# Interface substitutions in a minibinder designed against a TetR-type regulator

The target was a TetR-type regulatory protein from Actinomycetota, possibly a single domain of it.

Target sequence: MTTTTRKTADERRAAVLDAATKEFAAKGLHGASTEDIARMAGISQPYLFRLFGTKKELYLAASRRAIDHLYEVFEDASAGKAGADALHAMGDAYETVMSDRDRLMLMLKCWASCDDPDICEVVRGAWRNLVDLAERRSGESPEVVSTFFSKGALLTILMGMEAFTRPEPWSNRLIEGCQAGLTE

Starting binder sequence: SVRRIIARALIALLKAGEASEKGDDEKFRKYAKKLAKQVKKLRAEANKKGNSPKGRRIRFIIVILHIVVNNDPTVETVEEAREIILDLMQ

Predicted starting complex, target first:
Amino acid sequence: MTTTTRKTADERRAAVLDAATKEFAAKGLHGASTEDIARMAGISQPYLFRLFGTKKELYLAASRRAIDHLYEVFEDASAGKAGADALHAMGDAYETVMSDRDRLMLMLKCWASCDDPDICEVVRGAWRNLVDLAERRSGESPEVVSTFFSKGALLTILMGMEAFTRPEPWSNRLIEGCQAGLTE
Amino acid sequence: SVRRIIARALIALLKAGEASEKGDDEKFRKYAKKLAKQVKKLRAEANKKGNSPKGRRIRFIIVILHIVVNNDPTVETVEEAREIILDLMQ
């Protein structure tokens, strides 16, 4: 007796979101091609729309998945830690997660698209959850937590402009400042 | 020594880049795992050095290694990274 092997619904959804992330990272919401996303995912374009609704709904789903992943990474890295150690662990994990250029570019484009109210609510929710987690795990003052996010945001921008792999003296100085201990 | 760890990391990265170019996923995963082991050692060395210039340079190097391995590495991008890393070690 043989059973036909096929992807689970979760595996199919993940494959589509992988393809969507790559396309949206490169092209943004409006420049992206749902035909190309469907092709990369190995499905038809009509089936893609049946799974996700609109192109914008697909964009929001890809963005939420990236945001949820970052939250999970922060949560795991800071587990069992407190104070500056918790923030340090989150920062190390952040650098690793955001080294994936598709994820990095999707997140930066998301932050820049808050003139769309649906995208803005996703971004606001993400920041609310990350700030709450950092405060709970670290127990640090608002000043320290604000500094942690300030350095993280600057690092994200520097990674977006390829500062680590296209170094210049000015960008090297900023990177060193961001890596000089996020709680100092 | 930190120099030996970096040398091993660069070897693993080069082999990962060669595998990536050939589409050899099994070899890529093998050498990405070897690189991750060296990165763990580099992070331990950076922690020992704290917020010193050497510690910051090691952390800079760790980020470069991650960027290259995670973005479809090629022999060319690996060699470009090696030049930057060697400059940082001076």

All structures and outcomes described here were obtained by computation, and none was measured in the laboratory.

## 1. Mutant N51L

N51L left computed binding essentially unchanged, so the starting design remained the reference. In a binder loop, Asn51 had formed hydrogen bonds with the target's Glu184 and the backbone of Ala180. Leucine gave these up but rested against both residues and Gly181, suggesting that those bonds were dispensable or offset by the new packing.

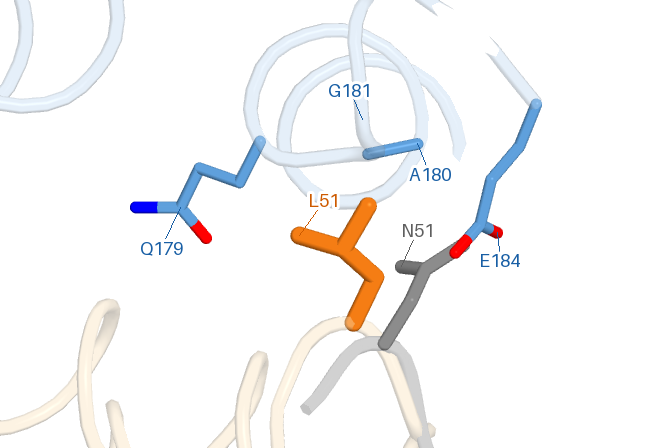
N51L, with the old side chain in gray, the new one in orange, and target residues Ala180, Gly181 and Glu184 in blue. Only one of the repeated predictions is pictured each time, with dashes for its possible hydrogen bonds; the text counts only contacts that most of the models share.

## 2. Mutant I84F

The I84F mutant was predicted to bind far worse and was discarded. Ile84, in binder helix 4, had lain against the target's Thr165 and Pro167. With phenylalanine, the complex could not be modelled reliably, perhaps because the rigid ring needed more room than this patch offered.

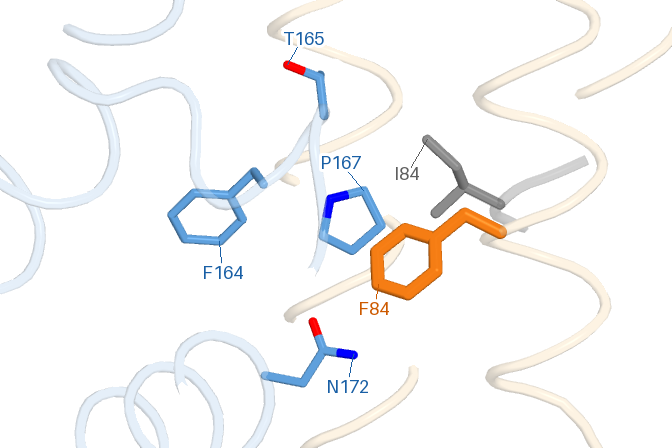
I84F beside target residues Phe164, Thr165, Pro167 and Asn172.

## 3. Mutant N51S

N51S brought neither a predicted gain nor a loss, and the reference kept Asn51. The shorter serine still hydrogen-bonded to target Glu184 but no longer reached Ala180. Together with the leucine result, this pointed to a loop position that tolerated quite different side chains.

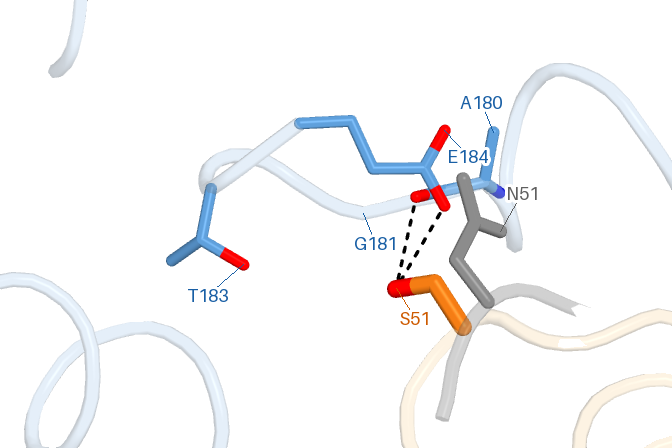
N51S near target residues Ala180, Gly181, Thr183 and Glu184.

## 4. Mutant I67V

With I67V, the design was expected to bind about as well as the reference, which was retained. Ile67, in binder helix 3, had touched the target's Ser99, Met159, Phe164 and Thr165. Valine, one carbon smaller but likewise β-branched, kept only Ser99 and Thr165, so the reach to the two hydrophobic residues appeared to be nonessential.

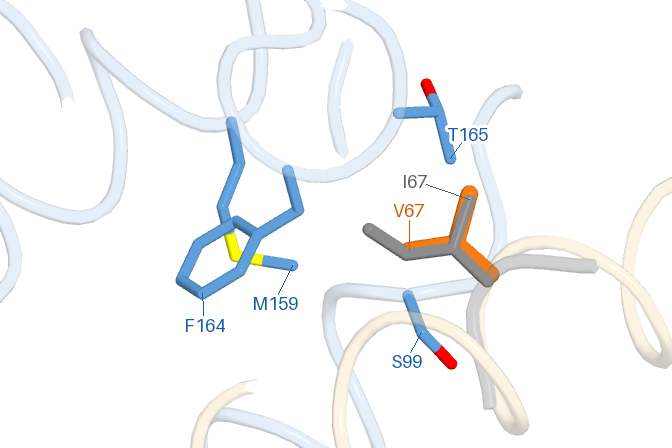
I67V among target residues Ser99, Met159, Phe164 and Thr165.

## 5. Mutant I67L

Computed binding went down with I67L, and the substitution was not kept. Isoleucine had fitted among the target's Ser99, Met159, Phe164 and Thr165, whereas the leucine mutant had no well-defined binding mode. Leucine matches isoleucine in size but branches farther from the backbone. Since valine was tolerated, shape probably mattered more here than volume.

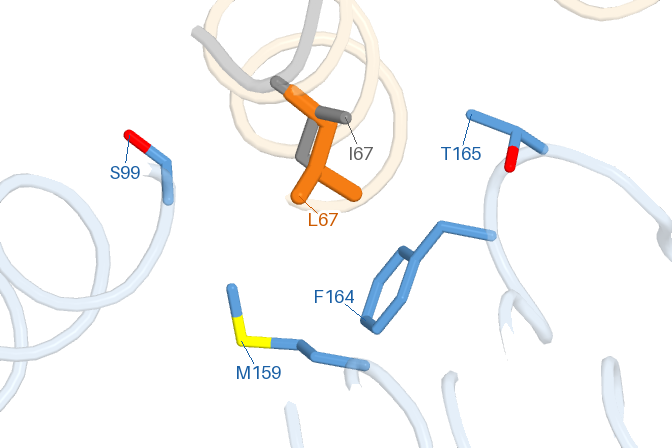
I67L with target residues Ser99, Met159, Phe164 and Thr165.

## 6. Mutant H66N/N70H/N71L

Combining H66N, N70H and N71L produced a large predicted loss, and the reference stood. On the binder, His66 had leaned on target Thr96, Asn70 had hydrogen-bonded to Ser99, and Asn71 had bonded to the backbone of Ser99 and Arg101. The mutant's placement was too uncertain to assign new contacts. A leucine side chain cannot form hydrogen bonds, which may have contributed, but the three effects could not be separated.

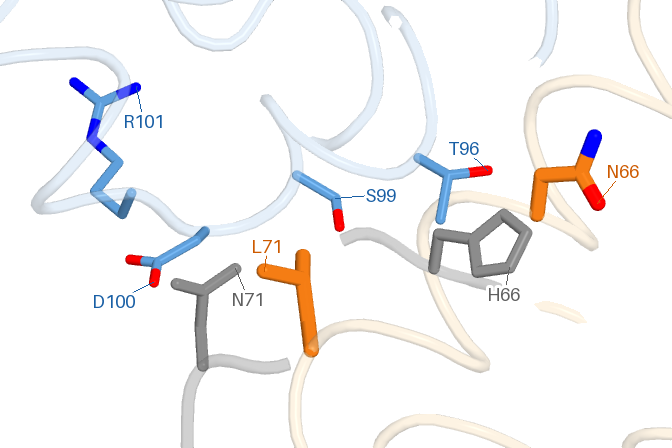
N71L and H66N facing target residues Thr96, Ser99, Asp100 and Arg101.

## 7. Mutant I84W

I84W was expected to give a much weaker binder and was rejected. The fit of isoleucine against the target's Thr165 and Pro167 gave way to a complex with no dependable geometry. Tryptophan thus repeated the phenylalanine result, supporting the inference that large aromatic groups did not fit here.

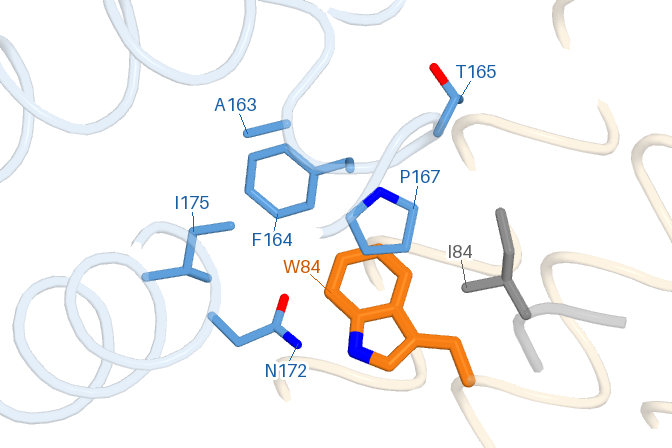
I84W beside target residues Phe164, Thr165, Pro167, Asn172 and Ile175.

## 8. Mutant N47K/R56T/F60L

By the model, the mutant carrying N47K, R56T and F60L was far less likely to bind, and it was set aside. Binder Arg56 had lain along the target's Glu176 and Ala180, and Phe60 against Phe164, Asn172 and Ile175, while Asn47 had no consistent partner. No trustworthy arrangement emerged for the mutant. Shrinking two side chains on successive turns of helix 3 may have loosened this region, although no single substitution could be blamed.

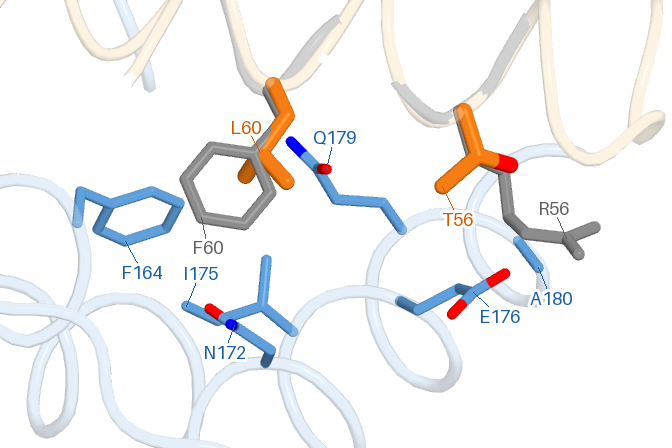
F60L and R56T opposite target residues Phe164, Asn172, Ile175, Glu176 and Ala180.

## 9. Mutant F60I

The F60I mutant was predicted to bind better and became the reference. Isoleucine preserved the hydrophobic contacts with the target's Phe164 and Ile175 while dropping the one with Asn172. Elsewhere, binder Asn51 stopped packing against target Ala180 and gained a hydrogen bond to Thr183. One possible reading was that the nonpolar ring had been a poor partner for the polar Asn172, and that isoleucine kept the useful part of the contact.

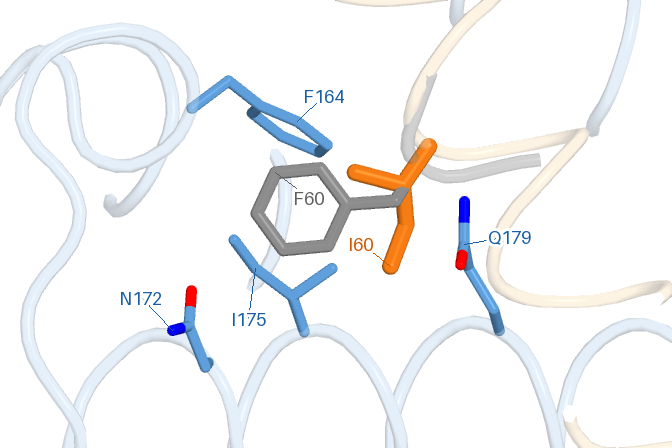
F60I near target residues Phe164, Asn172, Ile175 and Gln179.

## 10. Mutant V63Y

Adding V63Y to the F60I reference gave a predicted loss, so Val63 stayed. Tyrosine at this helix 3 position met the same target residues as valine, Glu95 and Phe164, and binder Asn51 regained its contact with Ala180. The contacts did not explain the loss, though the larger ring may have crowded the interface.

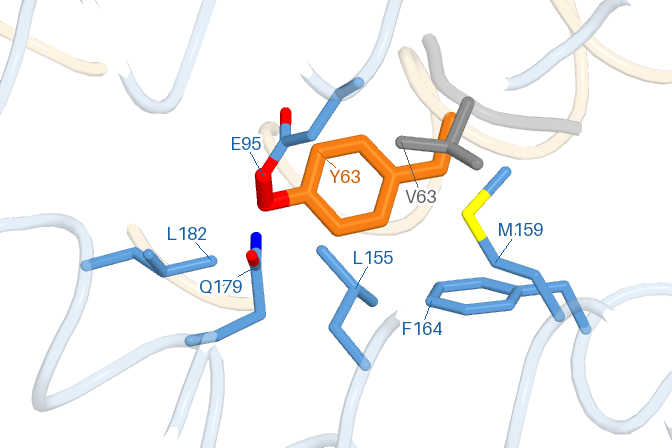
V63Y among target residues Glu95, Leu155, Met159, Phe164 and Gln179.

## 11. Mutant N71Q

N71Q lowered computed binding and was not carried forward. From the loop after binder helix 3, Asn71 had hydrogen-bonded to the target backbone at both Ser99 and Arg101. Glutamine kept the bond to Ser99 but merely rested against Arg101, while binder Asn51 shifted from Thr183 back to Ala180. The extra methylene probably left the amide poorly placed to bridge the two backbone sites.

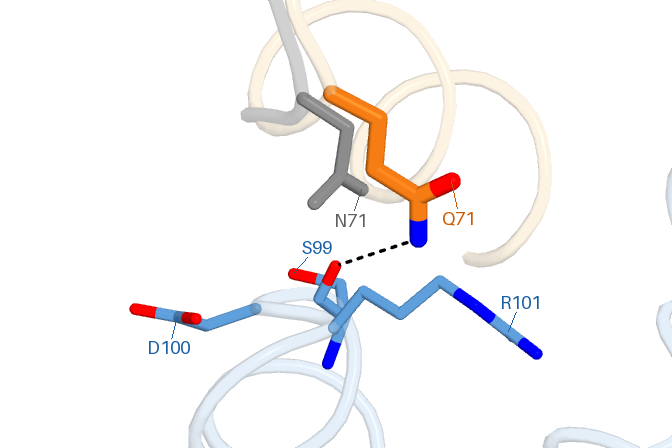
N71Q next to target residues Ser99, Asp100 and Arg101.

## 12. Mutant N47T/R59S/I67F

Together, N47T, R59S and I67F were expected to make a far weaker binder, and none was retained. Binder Asn47 had only grazed target His88, and Arg59 had brushed His88, Asp92 and Gln179, whereas Ile67 had been seated against Ser99, Met159, Phe164 and Thr165. The mutant could not be positioned with certainty. Given the I67L result, Phe67 was a plausible cause, but it was not tested alone.

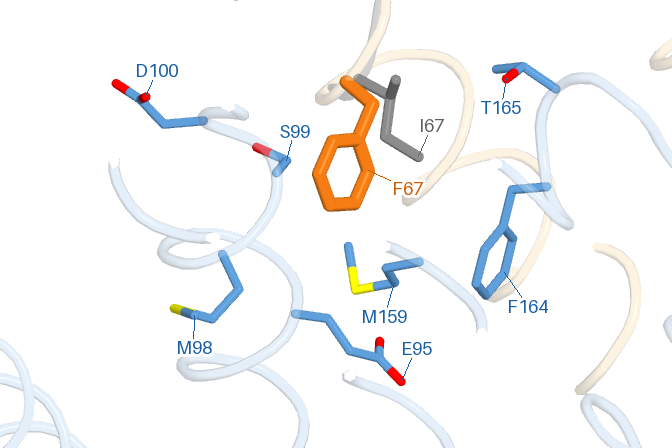
I67F, overlaid on the reference pose, with target residues Ser99, Met159, Phe164 and Thr165.

## 13. Mutant N51S/V63L/I67P

Computed binding fell sharply with N51S, V63L and I67P, leaving the reference as it was. Binder Asn51 had bonded to target Thr183, and Val63 and Ile67 had both met Phe164, but the mutant's contacts could not be established. N51S had been neutral in the starting design, so suspicion fell on the helix 3 substitutions. Proline lacks a backbone amide hydrogen and may have distorted the helix, although Leu63 could also have contributed.

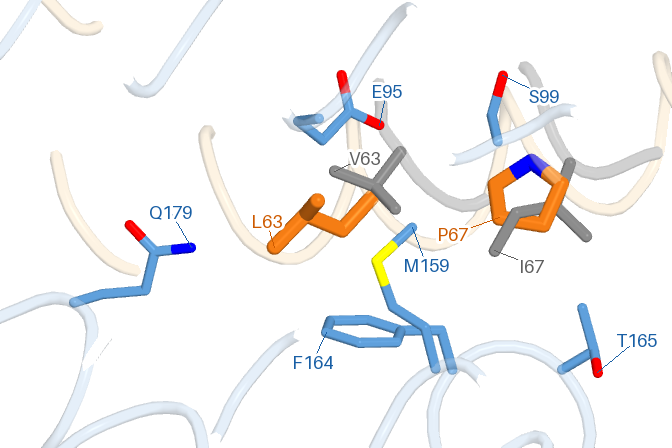
V63L and I67P facing target residues Glu95, Ser99, Met159, Phe164 and Thr165.

## 14. Mutant H66L

H66L yielded a predicted gain and joined F60I in the reference. Like histidine, leucine lay against target Thr96. Binder Arg43, in helix 2, gained a hydrogen bond to the backbone of target Asp92 and a salt bridge with Glu95, while Asn51 exchanged its bond to Thr183 for one to the Gly181 backbone. Leucine may have suited the threonine's methyl group better, or let the binder settle into a position that favored Arg43.

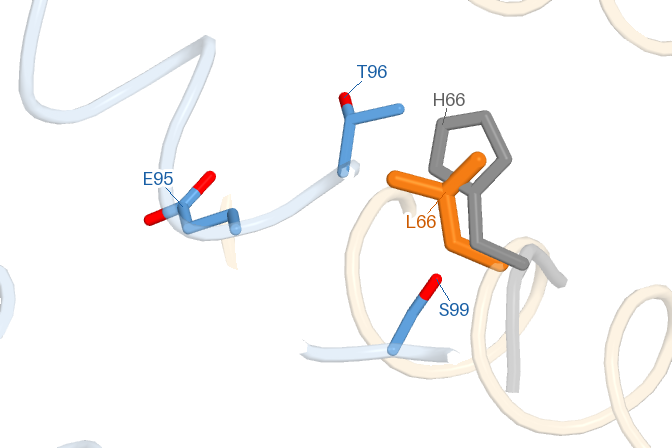
H66L beside target residues Glu95, Thr96 and Ser99.

## 15. Mutant L66G

With L66G, the design was predicted to bind much worse, and Leu66 was kept. Glycine lost the contact with target Thr96 and only skimmed Ser99, and binder Arg43 lost its bond to the Asp92 backbone. Removing the side chain probably left a gap, and glycine's flexibility may also have destabilized helix 3.

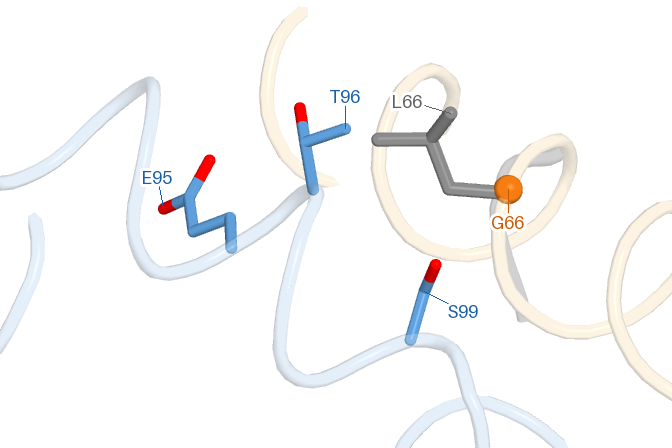
L66G with target residues Glu95, Thr96 and Ser99.

## 16. Mutant V63I/I64M/L66I

The combination of V63I, I64M and L66I was far less likely to bind, by the model, and was dropped. Binder Ile63 still met the target's Glu95 and Phe164, Met64 still met Phe164, and Ile66 touched Glu95 and Ser99 as well as Thr96. Binder Arg43 again lost its bond to the Asp92 backbone. These modest changes did not readily account for so large an effect, and touching more residues evidently did not ensure a better fit.

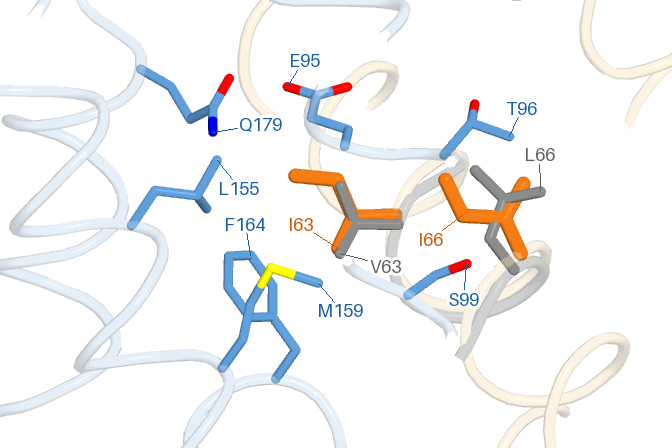
V63I and L66I opposite target residues Glu95, Thr96, Ser99 and Phe164.

## 17. Mutant N47R/R56K/I60Y

The mutant with N47R, R56K and I60Y was expected to be a stronger binder and replaced the reference. Binder Lys56 formed a salt bridge with target Glu176, which arginine had only lain against, and also reached Ala180. Tyr60 kept the packing with the target's Phe164 and Ile175 and added a hydrogen bond to Asn172, which neither a phenylalanine nor an isoleucine side chain could offer.

Binder Arg47 gave up asparagine's hydrogen bond to target His88 and made only glancing contact with His88 and Asp92. Elsewhere, the binder's Arg59 settled against Gln179 and its Leu66 against Glu95. The new polar interactions at positions 56 and 60 were plausible sources of the gain, but no mutant isolated either.

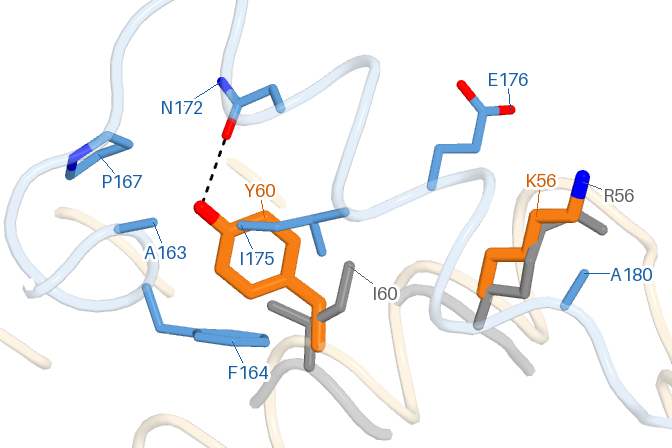
I60Y and R56K near target residues Phe164, Asn172, Ile175, Glu176 and Ala180.

## Final design and the target's preferences

The best design overall carried N47R, R56K, F60Y and H66L relative to the starting sequence, and it was predicted to bind far better than that design, with a confidently modelled interface.

Final binder sequence: SVRRIIARALIALLKAGEASEKGDDEKFRKYAKKLAKQVKKLRAEARKKGNSPKGKRIRYIIVILLIVVNNDPTVETVEEAREIILDLMQ

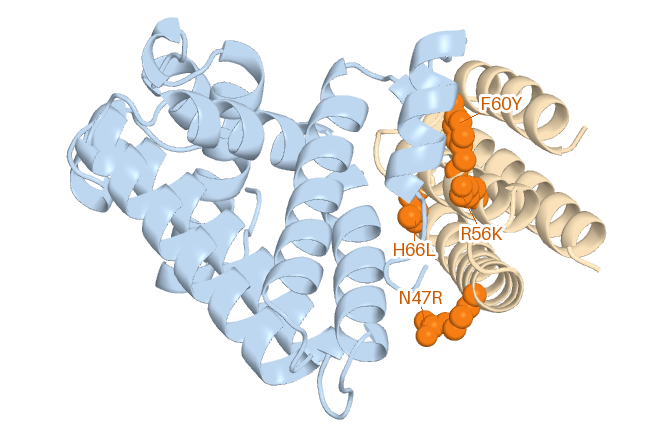
The whole final complex, with the target in pale blue, the binder in pale orange, and side chains that differ from the start as orange spheres.

The predictions favored a binder whose helix 3 presented a closely fitted hydrophobic face, with positions 60, 63, 64 and 67 gathered around target Phe164. Valine at 63 and isoleucine at 64 were never bettered, and position 67 appeared to need a β-branched isoleucine or valine. Position 60 did well with isoleucine against the target's Phe164 and Ile175 or, alongside Arg47 and Lys56, with a tyrosine that also bonded to Asn172. Leucine was the preferred residue at 66, beside the target's Glu95 and Thr96.

Around this face, the favored design matched the target's acidic residues with basic ones, placing Arg43 at Asp92 and Glu95 and Lys56 at Glu176. Binder Arg59 bonded to the target backbone at Gln179, Asn70 to Ser99, and Asn71 to the backbone of Ser99 and Arg101, where the shorter amide was preferred. Binder position 51 was permissive, whereas position 84 did best with isoleucine against the target's Thr165 and Pro167.

The predictions argued against aromatic residues at binder positions 63 and 84, glycine at 66, leucine at 67 and glutamine at 71. Proline or phenylalanine at 67 also appeared best avoided, although each was seen only in combination with other substitutions.